The target is a bacterial CinA family protein, possibly a single domain of it.

Target sequence: MTESMDQTAAANQSQCDELAAAVLAYCETNHFKIAAAESLTGGLLADAFVRVPGASKVFLGSAVTYDIRAKASILGVDAELLRSEGAVHPEVARQMAAGTARLYRQQGDGDCVIGLSTTGVAGPGPDGNKPAGLAYVGCSLPEGFGGVRSRRTEAFELRLQGDRESVRRGVVHCILQKLRELSADSQE

Starting minibinder sequence: ITYRRSGRYLFAEFLARDRRELRRLVREVVREFRRRGFVSDDDSPAVVPSYDEDGYYVRYFRAAKRR

In silico complex, binder last:
Amino acid sequence: MTESMDQTAAANQSQCDELAAAVLAYCETNHFKIAAAESLTGGLLADAFVRVPGASKVFLGSAVTYDIRAKASILGVDAELLRSEGAVHPEVARQMAAGTARLYRQQGDGDCVIGLSTTGVAGPGPDGNKPAGLAYVGCSLPEGFGGVRSRRTEAFELRLQGDRESVRRGVVHCILQKLRELSADSQE
Amino acid sequence: ITYRRSGRYLFAEFLARDRRELRRLVREVVREFRRRGFVSDDDSPAVVPSYDEDGYYVRYFRAAKRR
């Protein structure tokens, strides 16, 4: 039932490169920008975009808000929410995604910045009651992205297997896959 | 549908098997949020996939804040 972590990691990297290139091409063509807010991935999501030549036309940057307090002070995540629910929570992921889109928006970009966020438990071992492999990815999508009518900010729960590296890289793969799916026209 | 209050937030979690059931449950959740004095600015529900061993259900999550 469980695949080898080595085989999964290799497949994920190749797929991540293809997904990132596709997402960047879509955004360049449709005049969107991308900003990230990372916790457990620690810069791997930023790297996934930067690896692709030409990424600077679309990718604005990433805020690695690893300390829980930085999620509030830098990204504007609700401090009460963080105290009561912790950092690994779907509403935190949503607020991180929306926050980084605001943080990196440049004059002249309008409301065209996609915010992406990652927060979760890479392991080994749990974080309190939250098991290793539990993660949330957030996407704050501006009007026009994939036919979206007004800015939408969503979060998705992931339950990943494997060691710390596998979980961190798996989160990157999953958010890229999700963003690719969301870029396709969806039924109204 | 399970509701949980946390400070200024009211969270709702529910299971839906298809889009028709999803729409019905979302309307019910929004009505209940409003009844309790919470307002959600969410055209964008958080989607939290949850499956039993057969994979028949998707778990949805919504949040609202007190105004």

The structures described here are computed, and every outcome is a prediction made by scoring the modelled interface, not a measurement.

The first variant changes the binder's tyrosine 9 to glutamate, and it scores far below the starting design. Tyr9, on the binder's second strand, hydrogen bonds to the target's Asp78 and Gln95 and rests against Asp78, Leu81 and Glu91. With glutamate there, the binder cannot be placed reliably on the target. A likely reason is the loss of a ring that offers both a broad surface and a hydrogen-bonding tip, perhaps compounded by a negative charge in an already acidic patch. The starting sequence remains the working design.

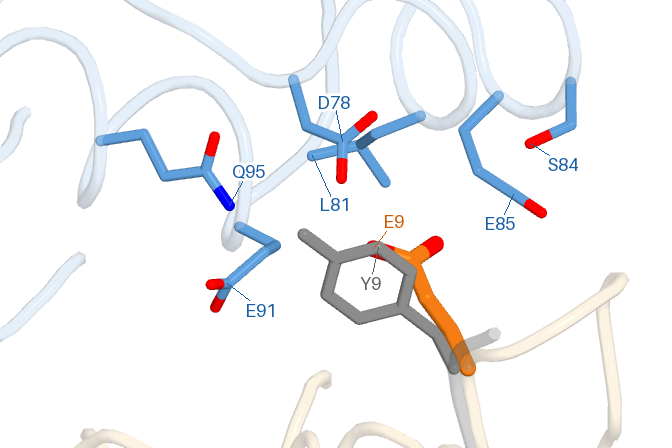
Tyrosine 9 to glutamate, laid onto the earlier design's pose near the target's Asp78, Leu81, Glu91 and Gln95, with the old side chain gray, the new one orange and target residues blue. Only one of the repeated predictions is pictured each time, with dashes for its possible hydrogen bonds; only those that persist from model to model count as bonds in the text.

Changing arginine 59 to lysine, on the fourth strand, gives a variant that scores level with the working design. Arg59 forms a salt bridge with the target's Glu157 while lying near the like charge of its Arg159. Lysine reproduces both the attraction and the repulsion, so the two basic side chains seem interchangeable here. Arg59 stays.

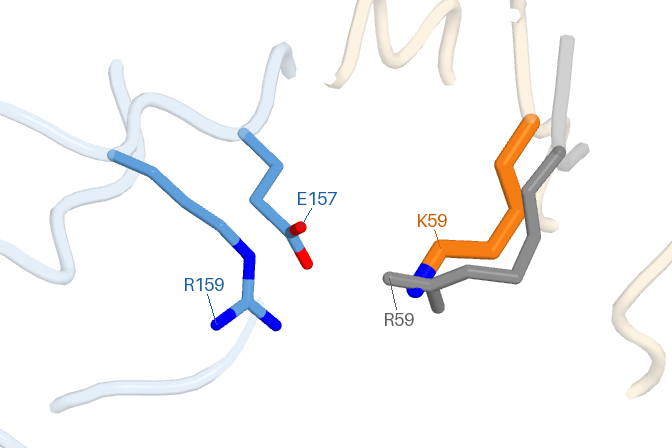
Arginine 59 to lysine, beside the target's Glu157 and Arg159.

With tyrosine 9 changed to isoleucine, the variant falls far below the working design and is dropped. Again no dependable pose emerges. Isoleucine is uncharged and suits a strand, so charge repulsion cannot be the whole story at this position. Like glutamate, it lacks the flat ring and the reach that let tyrosine lie against the target's Leu81 while hydrogen bonding to Asp78 and Gln95.

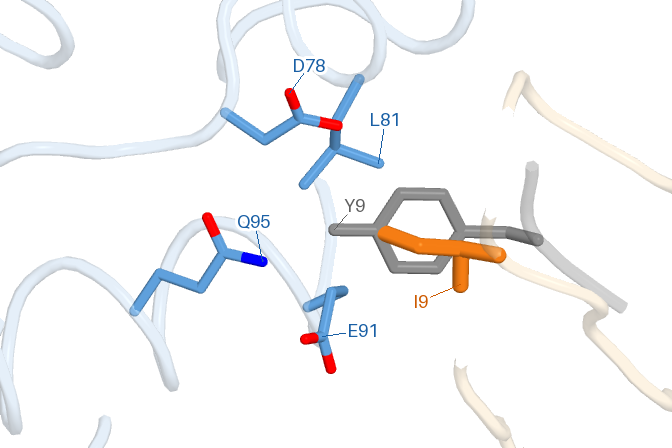
Tyrosine 9 to isoleucine, with the target's Asp78, Leu81, Glu91 and Gln95.

Phenylalanine 61 to tyrosine scores about the same as the working design. On the fourth strand, Phe61 lies against the target's His89 and Pro90. Tyrosine keeps the Pro90 contact, gives up His89 and finds no steady partner for its hydroxyl. Either ring appears adequate for covering the proline, and Phe61 is retained.

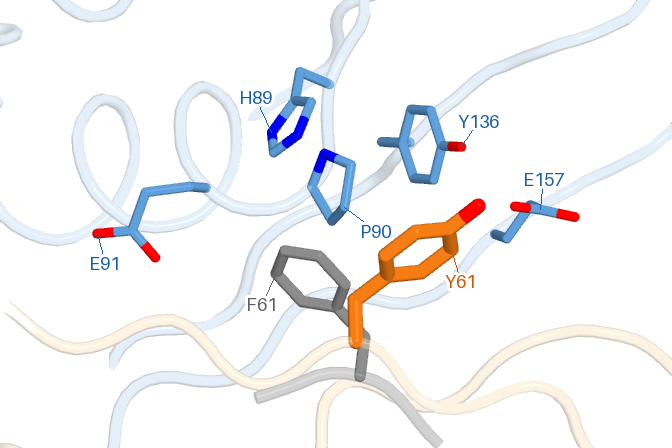
Phenylalanine 61 to tyrosine, near the target's His89, Pro90, Glu91, Tyr136 and Glu157.

The next variant combines tyrosine 9 to phenylalanine, aspartate 43 to glutamate and serine 44 to glutamate. It scores below the working design, its placement is uncertain, and none of the replacements is kept. Phenylalanine preserves the ring at position 9 but lacks the hydroxyl for hydrogen bonding to the target's Asp78 and Gln95. In the loop before the third strand, Asp43 has no lasting contact to lose, whereas Ser44 sits against the target's Arg152 and hydrogen bonds to the backbone of Thr153. Positions 9 and 44 are both plausible causes, but this variant cannot separate them.

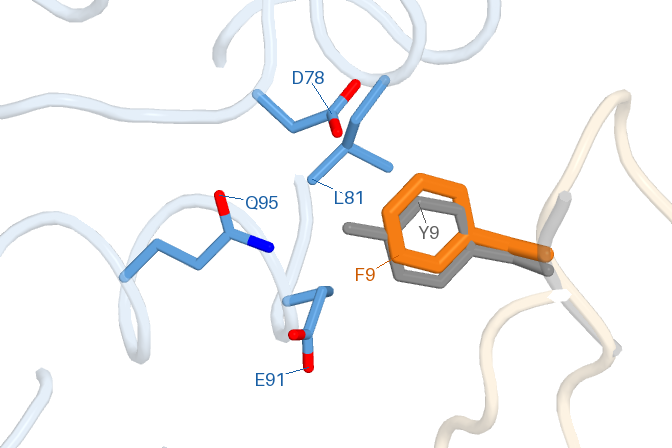
Tyrosine 9 to phenylalanine, with the target's Asp78, Leu81, Glu91 and Gln95.

Aspartate 43 to alanine, made alone, scores on a par with the working design. Neither side chain engages the target consistently, which suggests that the charge at this loop position matters little to the interface. Asp43 remains.

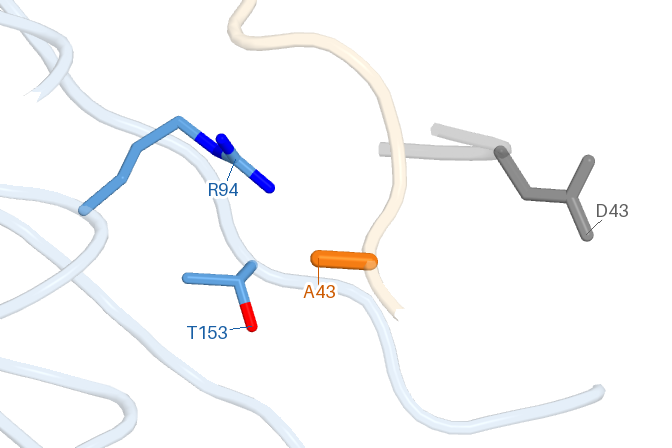
Aspartate 43 to alanine, with the old binder laid onto the new pose near the target's Arg94 and Thr153.

Arginine 8 to serine, proline 49 to glutamate and arginine 62 to leucine together score above the working design, and this variant takes its place. Arg8, in the loop before Tyr9, forms salt bridges with the target's Asp78 and Glu80. Ser8 trades these for hydrogen bonds to Glu80 through both its backbone and its side chain, and the binder's nearby Phe11 gains contact with the target's Leu81. On the third strand, Pro49 only grazes the target's Glu157, while Glu49 makes a salt bridge with Lys178. Position 62, on the fourth strand, has no stable contact as either residue. A closer fit at Glu80, the new charge pair or the removal of a proline from a strand could each help, and the gain belongs to the set as a whole.

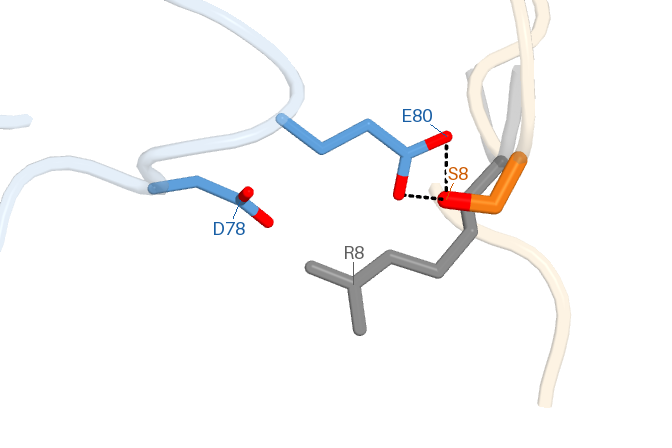
Arginine 8 to serine, beside the target's Asp78 and Glu80.

When alanine 46 is changed to serine, the variant scores far above the working design and succeeds it. Ala46, on the third strand, rests on the target's Ala155. Serine holds that contact and adds a hydrogen bond to the Ala155 backbone. Next door, the binder's Val47 already pairs with the same residue backbone to backbone, so the small hydroxyl probably reinforces the joining of the two strands without crowding it.

Other contacts adjust as well. The binder's Ser44 now meets the target's Glu154, and Phe61 meets Glu91. Phe11 leaves the target's Leu81, and the salt bridges from the binder's Glu49 to Lys178 and from Arg59 to Glu157 disappear. So large a gain despite those losses suggests that neither bridge is essential.

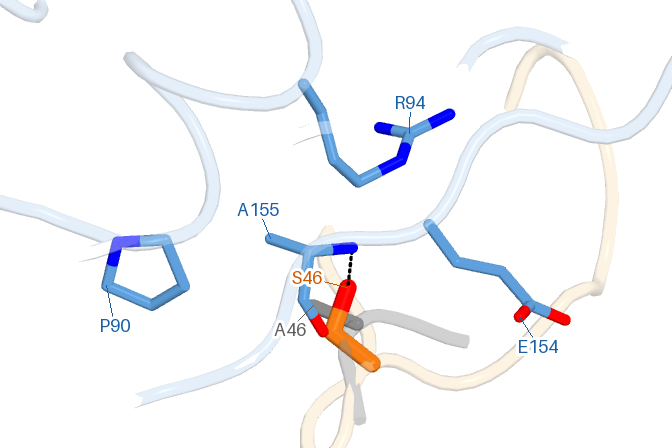
Alanine 46 to serine, among the target's Pro90, Arg94, Glu154 and Ala155.

A variant carrying aspartate 42 to threonine, serine 44 to lysine and phenylalanine 61 to isoleucine lands far below the working design and is set aside. The binder's loop residue Asp42 forms a salt bridge with the target's Arg94 and a hydrogen bond to the Thr153 backbone, whereas neutral threonine only brushes them. Ser44, by now hydrogen bonded to the target's Arg152, gives way to a lysine that touches Arg152 and Glu154 but puts a positive charge beside the arginine. Ile61 keeps Pro90 and loses the ring's contacts with His89 and Glu91. Each replacement has a plausible cost, and their shares are unknown.

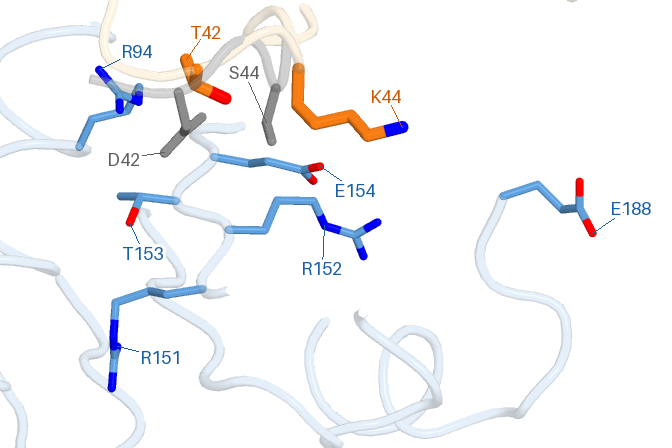
Serine 44 to lysine and aspartate 42 to threonine, near the target's Arg94, Arg151, Arg152, Thr153 and Glu154.

Serine 44 to glutamate, this time alone, scores below the working design. Glutamate replaces the hydrogen bond to the target's Arg152 with a salt bridge, but it also comes close to the negative Glu154, which serine simply rests against. With opposite charges flanking this position, a long side chain of either sign meets a like charge, as lysine does too. Small, neutral Ser44 seems the better match and is kept.

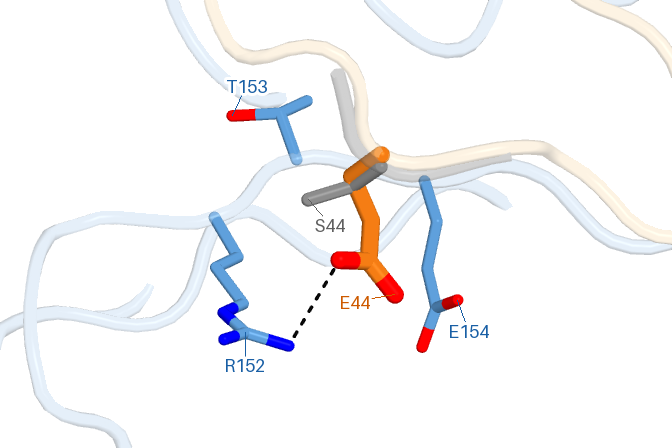
Serine 44 to glutamate, with the target's Arg152, Thr153 and Glu154.

Replacing phenylalanine 11 with lysine puts the variant far below the working design. Phe11, on the second strand, lies against the target's Glu85 and His89, and with lysine no convincing pose is found. Although a positive charge might seem suited to Glu85, the result suggests that the site depends on a broad nonpolar ring, which a thin, flexible chain cannot supply. Phe11 stays.

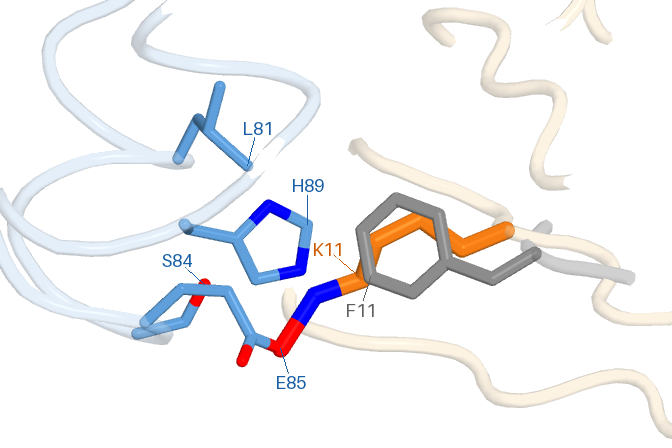
Phenylalanine 11 to lysine, near the target's Leu81, Ser84, Glu85 and His89.

Tyrosine 56 to threonine scores neither above nor below the working design to any real degree. This loop position makes no sustained contact with the target in either form, so losing a ring here has little apparent cost. The working design keeps Tyr56.

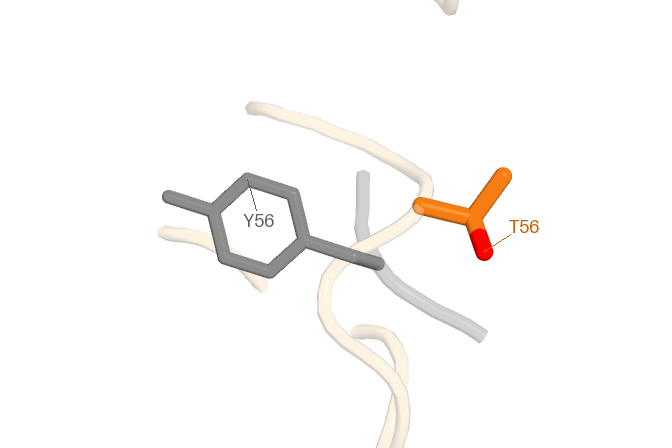
Tyrosine 56 to threonine, with no target residue close enough to be drawn.

For glutamate 49 to phenylalanine, the variant comes in below the working design. Glu49 now makes only glancing contact with the target's Glu157, while Phe49 leans on that residue and hydrogen bonds to it through the backbone. The added contacts do not explain the decline, and they show that touching more of the target need not improve the prediction. Glu49 is retained.

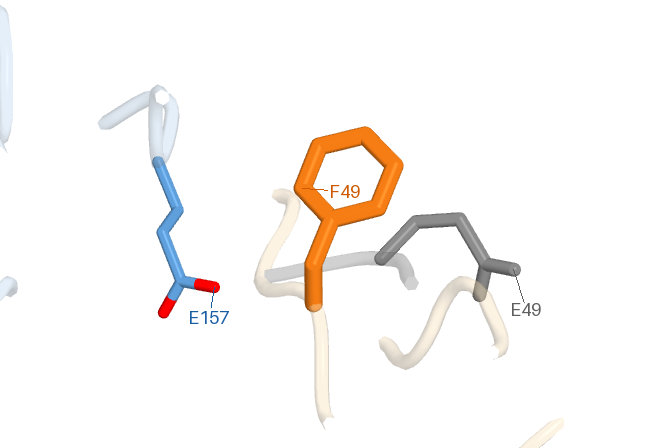
Glutamate 49 to phenylalanine, beside the target's Glu157.

Arginine 4 to glutamate, serine 44 to proline and valine 47 to threonine, made together, score far below the working design and are discarded. On the first strand, Arg4's salt bridge with the target's Glu85 turns into a meeting of like charges. Pro44 hydrogen bonds to the target's Arg152 through its backbone but loses Glu154. Val47 pairs its backbone with the target's Ala155 and Glu157 and rests on Phe156, whereas Thr47 hardly reaches Ala155.

The whole binder shifts. Its Ser46 leaves Ala155 for Arg152, Val48 moves onto Ala155, Asp42 loses its hydrogen bond to Thr153, and Asp41 approaches the like charge of the target's Glu91. The strand pairing appears to have slipped, though no single replacement can be blamed.

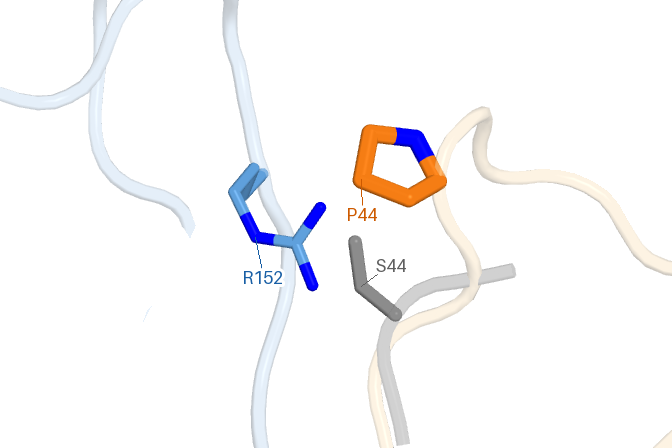
Serine 44 to proline, with the old binder laid onto the new pose beside the target's Arg152.

The variant with valine 48 changed to asparagine scores far below the working design. Val48, on the third strand, currently sits against the target's Pro90, while asparagine contacts Glu157 instead. Valine is nonpolar and favors strands, and asparagine has neither property, so the replacement probably weakens both the cover over Pro90 and the strand that pairs with the target. Val48 remains.

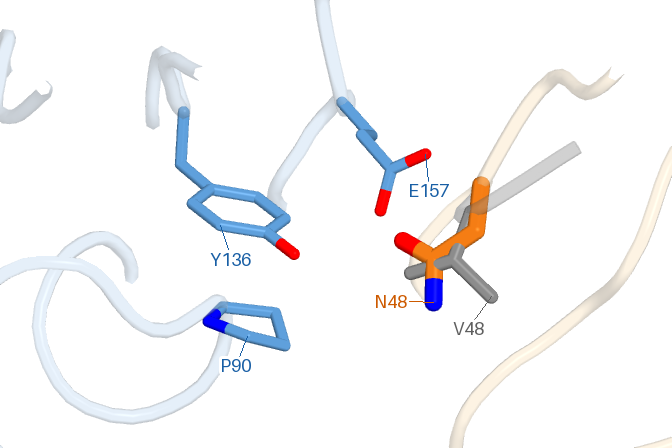
Valine 48 to asparagine, near the target's Pro90, Tyr136 and Glu157.

Serine 50 to aspartate scores above the working design and is carried forward. The position lies in the loop after the third strand, and neither residue makes a persistent contact with the target. An effect on loop shape or overall charge is possible, but the contacts offer no explanation.

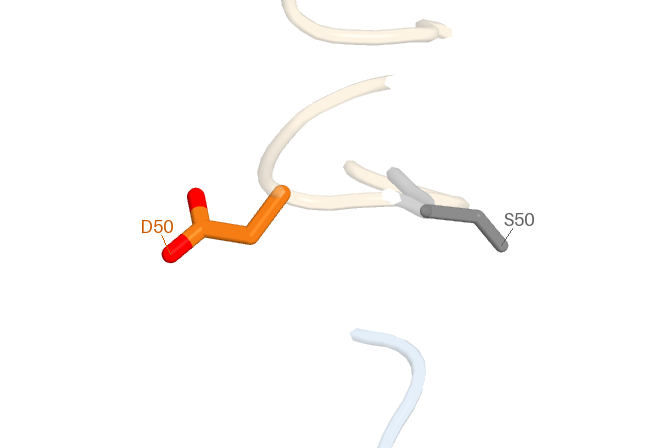
Serine 50 to aspartate, with the old binder laid onto the new pose and no target residue near enough to be drawn.

Changing proline 45 to valine yields a variant that scores far below the working design, so Pro45 is kept. Both residues only skim the target's Glu154, and the differences appear elsewhere. The binder's Ser44 loses contact with Glu154 and Val48 with Pro90, while Arg59 regains its salt bridge with Glu157 along with its closeness to the target's Arg159. Proline's constrained backbone may set the path from the loop into the third strand, positioning residues on both sides of it.

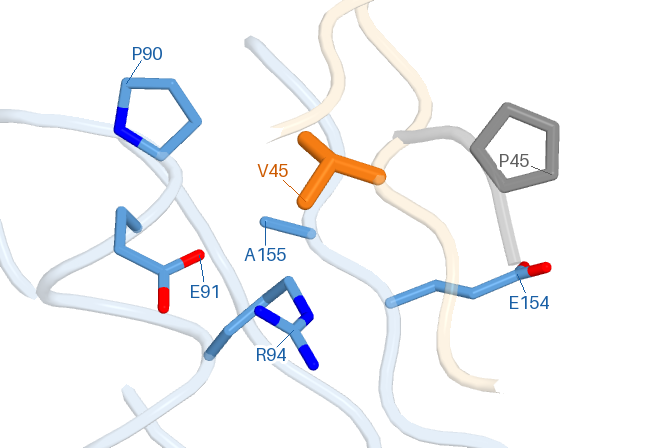
Proline 45 to valine, among the target's Pro90, Glu91, Arg94, Glu154 and Ala155.

The best design overall carries arginine 8 to serine, alanine 46 to serine, proline 49 to glutamate, serine 50 to aspartate and arginine 62 to leucine. It scores far above the starting design, and its interface is predicted with confidence.

Final sequence: ITYRRSGSYLFAEFLARDRRELRRLVREVVREFRRRGFVSDDDSPSVVEDYDEDGYYVRYFLAAKRR

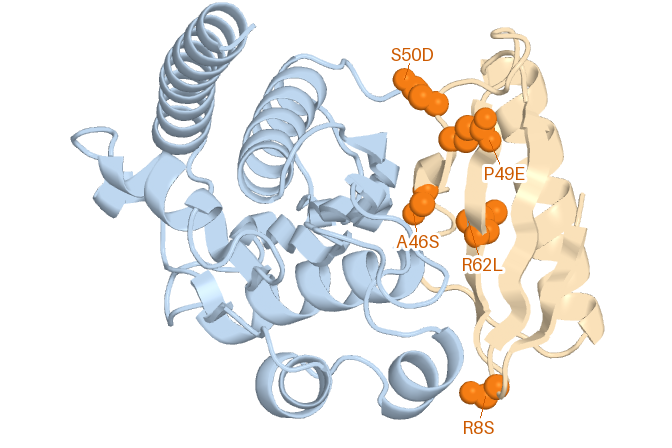
The whole final complex, with the target pale blue, the binder pale orange and the side chains that differ from the start as orange spheres.

Against this target, the predictions favor a binder strand that pairs with the backbone of the target's Ala155 and Glu157. On the binder, this means valine at 47, a small hydroxyl-bearing serine at 46 and a nonpolar valine at 48 over the target's Pro90. The loop leading in does best with proline at 45 and a small neutral residue at 44, between the target's Arg152 and Glu154. Aspartate at 50 is also favored, for reasons that remain unclear.

Around the target's helices, the predictions favor aromatic rings on the binder: Tyr9 by Asp78, Leu81 and Gln95, Phe11 on Glu85 and His89, and phenylalanine or tyrosine at 61 on Pro90. Polar contacts surround them, though their individual worth is untested. The binder's Ser6 hydrogen bonds to Ser84 and Glu85 and its Ser8 to Glu80, while Arg4 pairs with Glu85, Lys65 with Asp78, and Asp41 and Asp42 with Arg94.

The binder's positions 43, 56 and 59 tolerate the single replacements tried. The predictions disfavor removing the ring at 9 or 11, long charged side chains at 44, valine in place of Pro45, asparagine at 48 and phenylalanine at 49, as well as combinations that pull the paired strands out of line.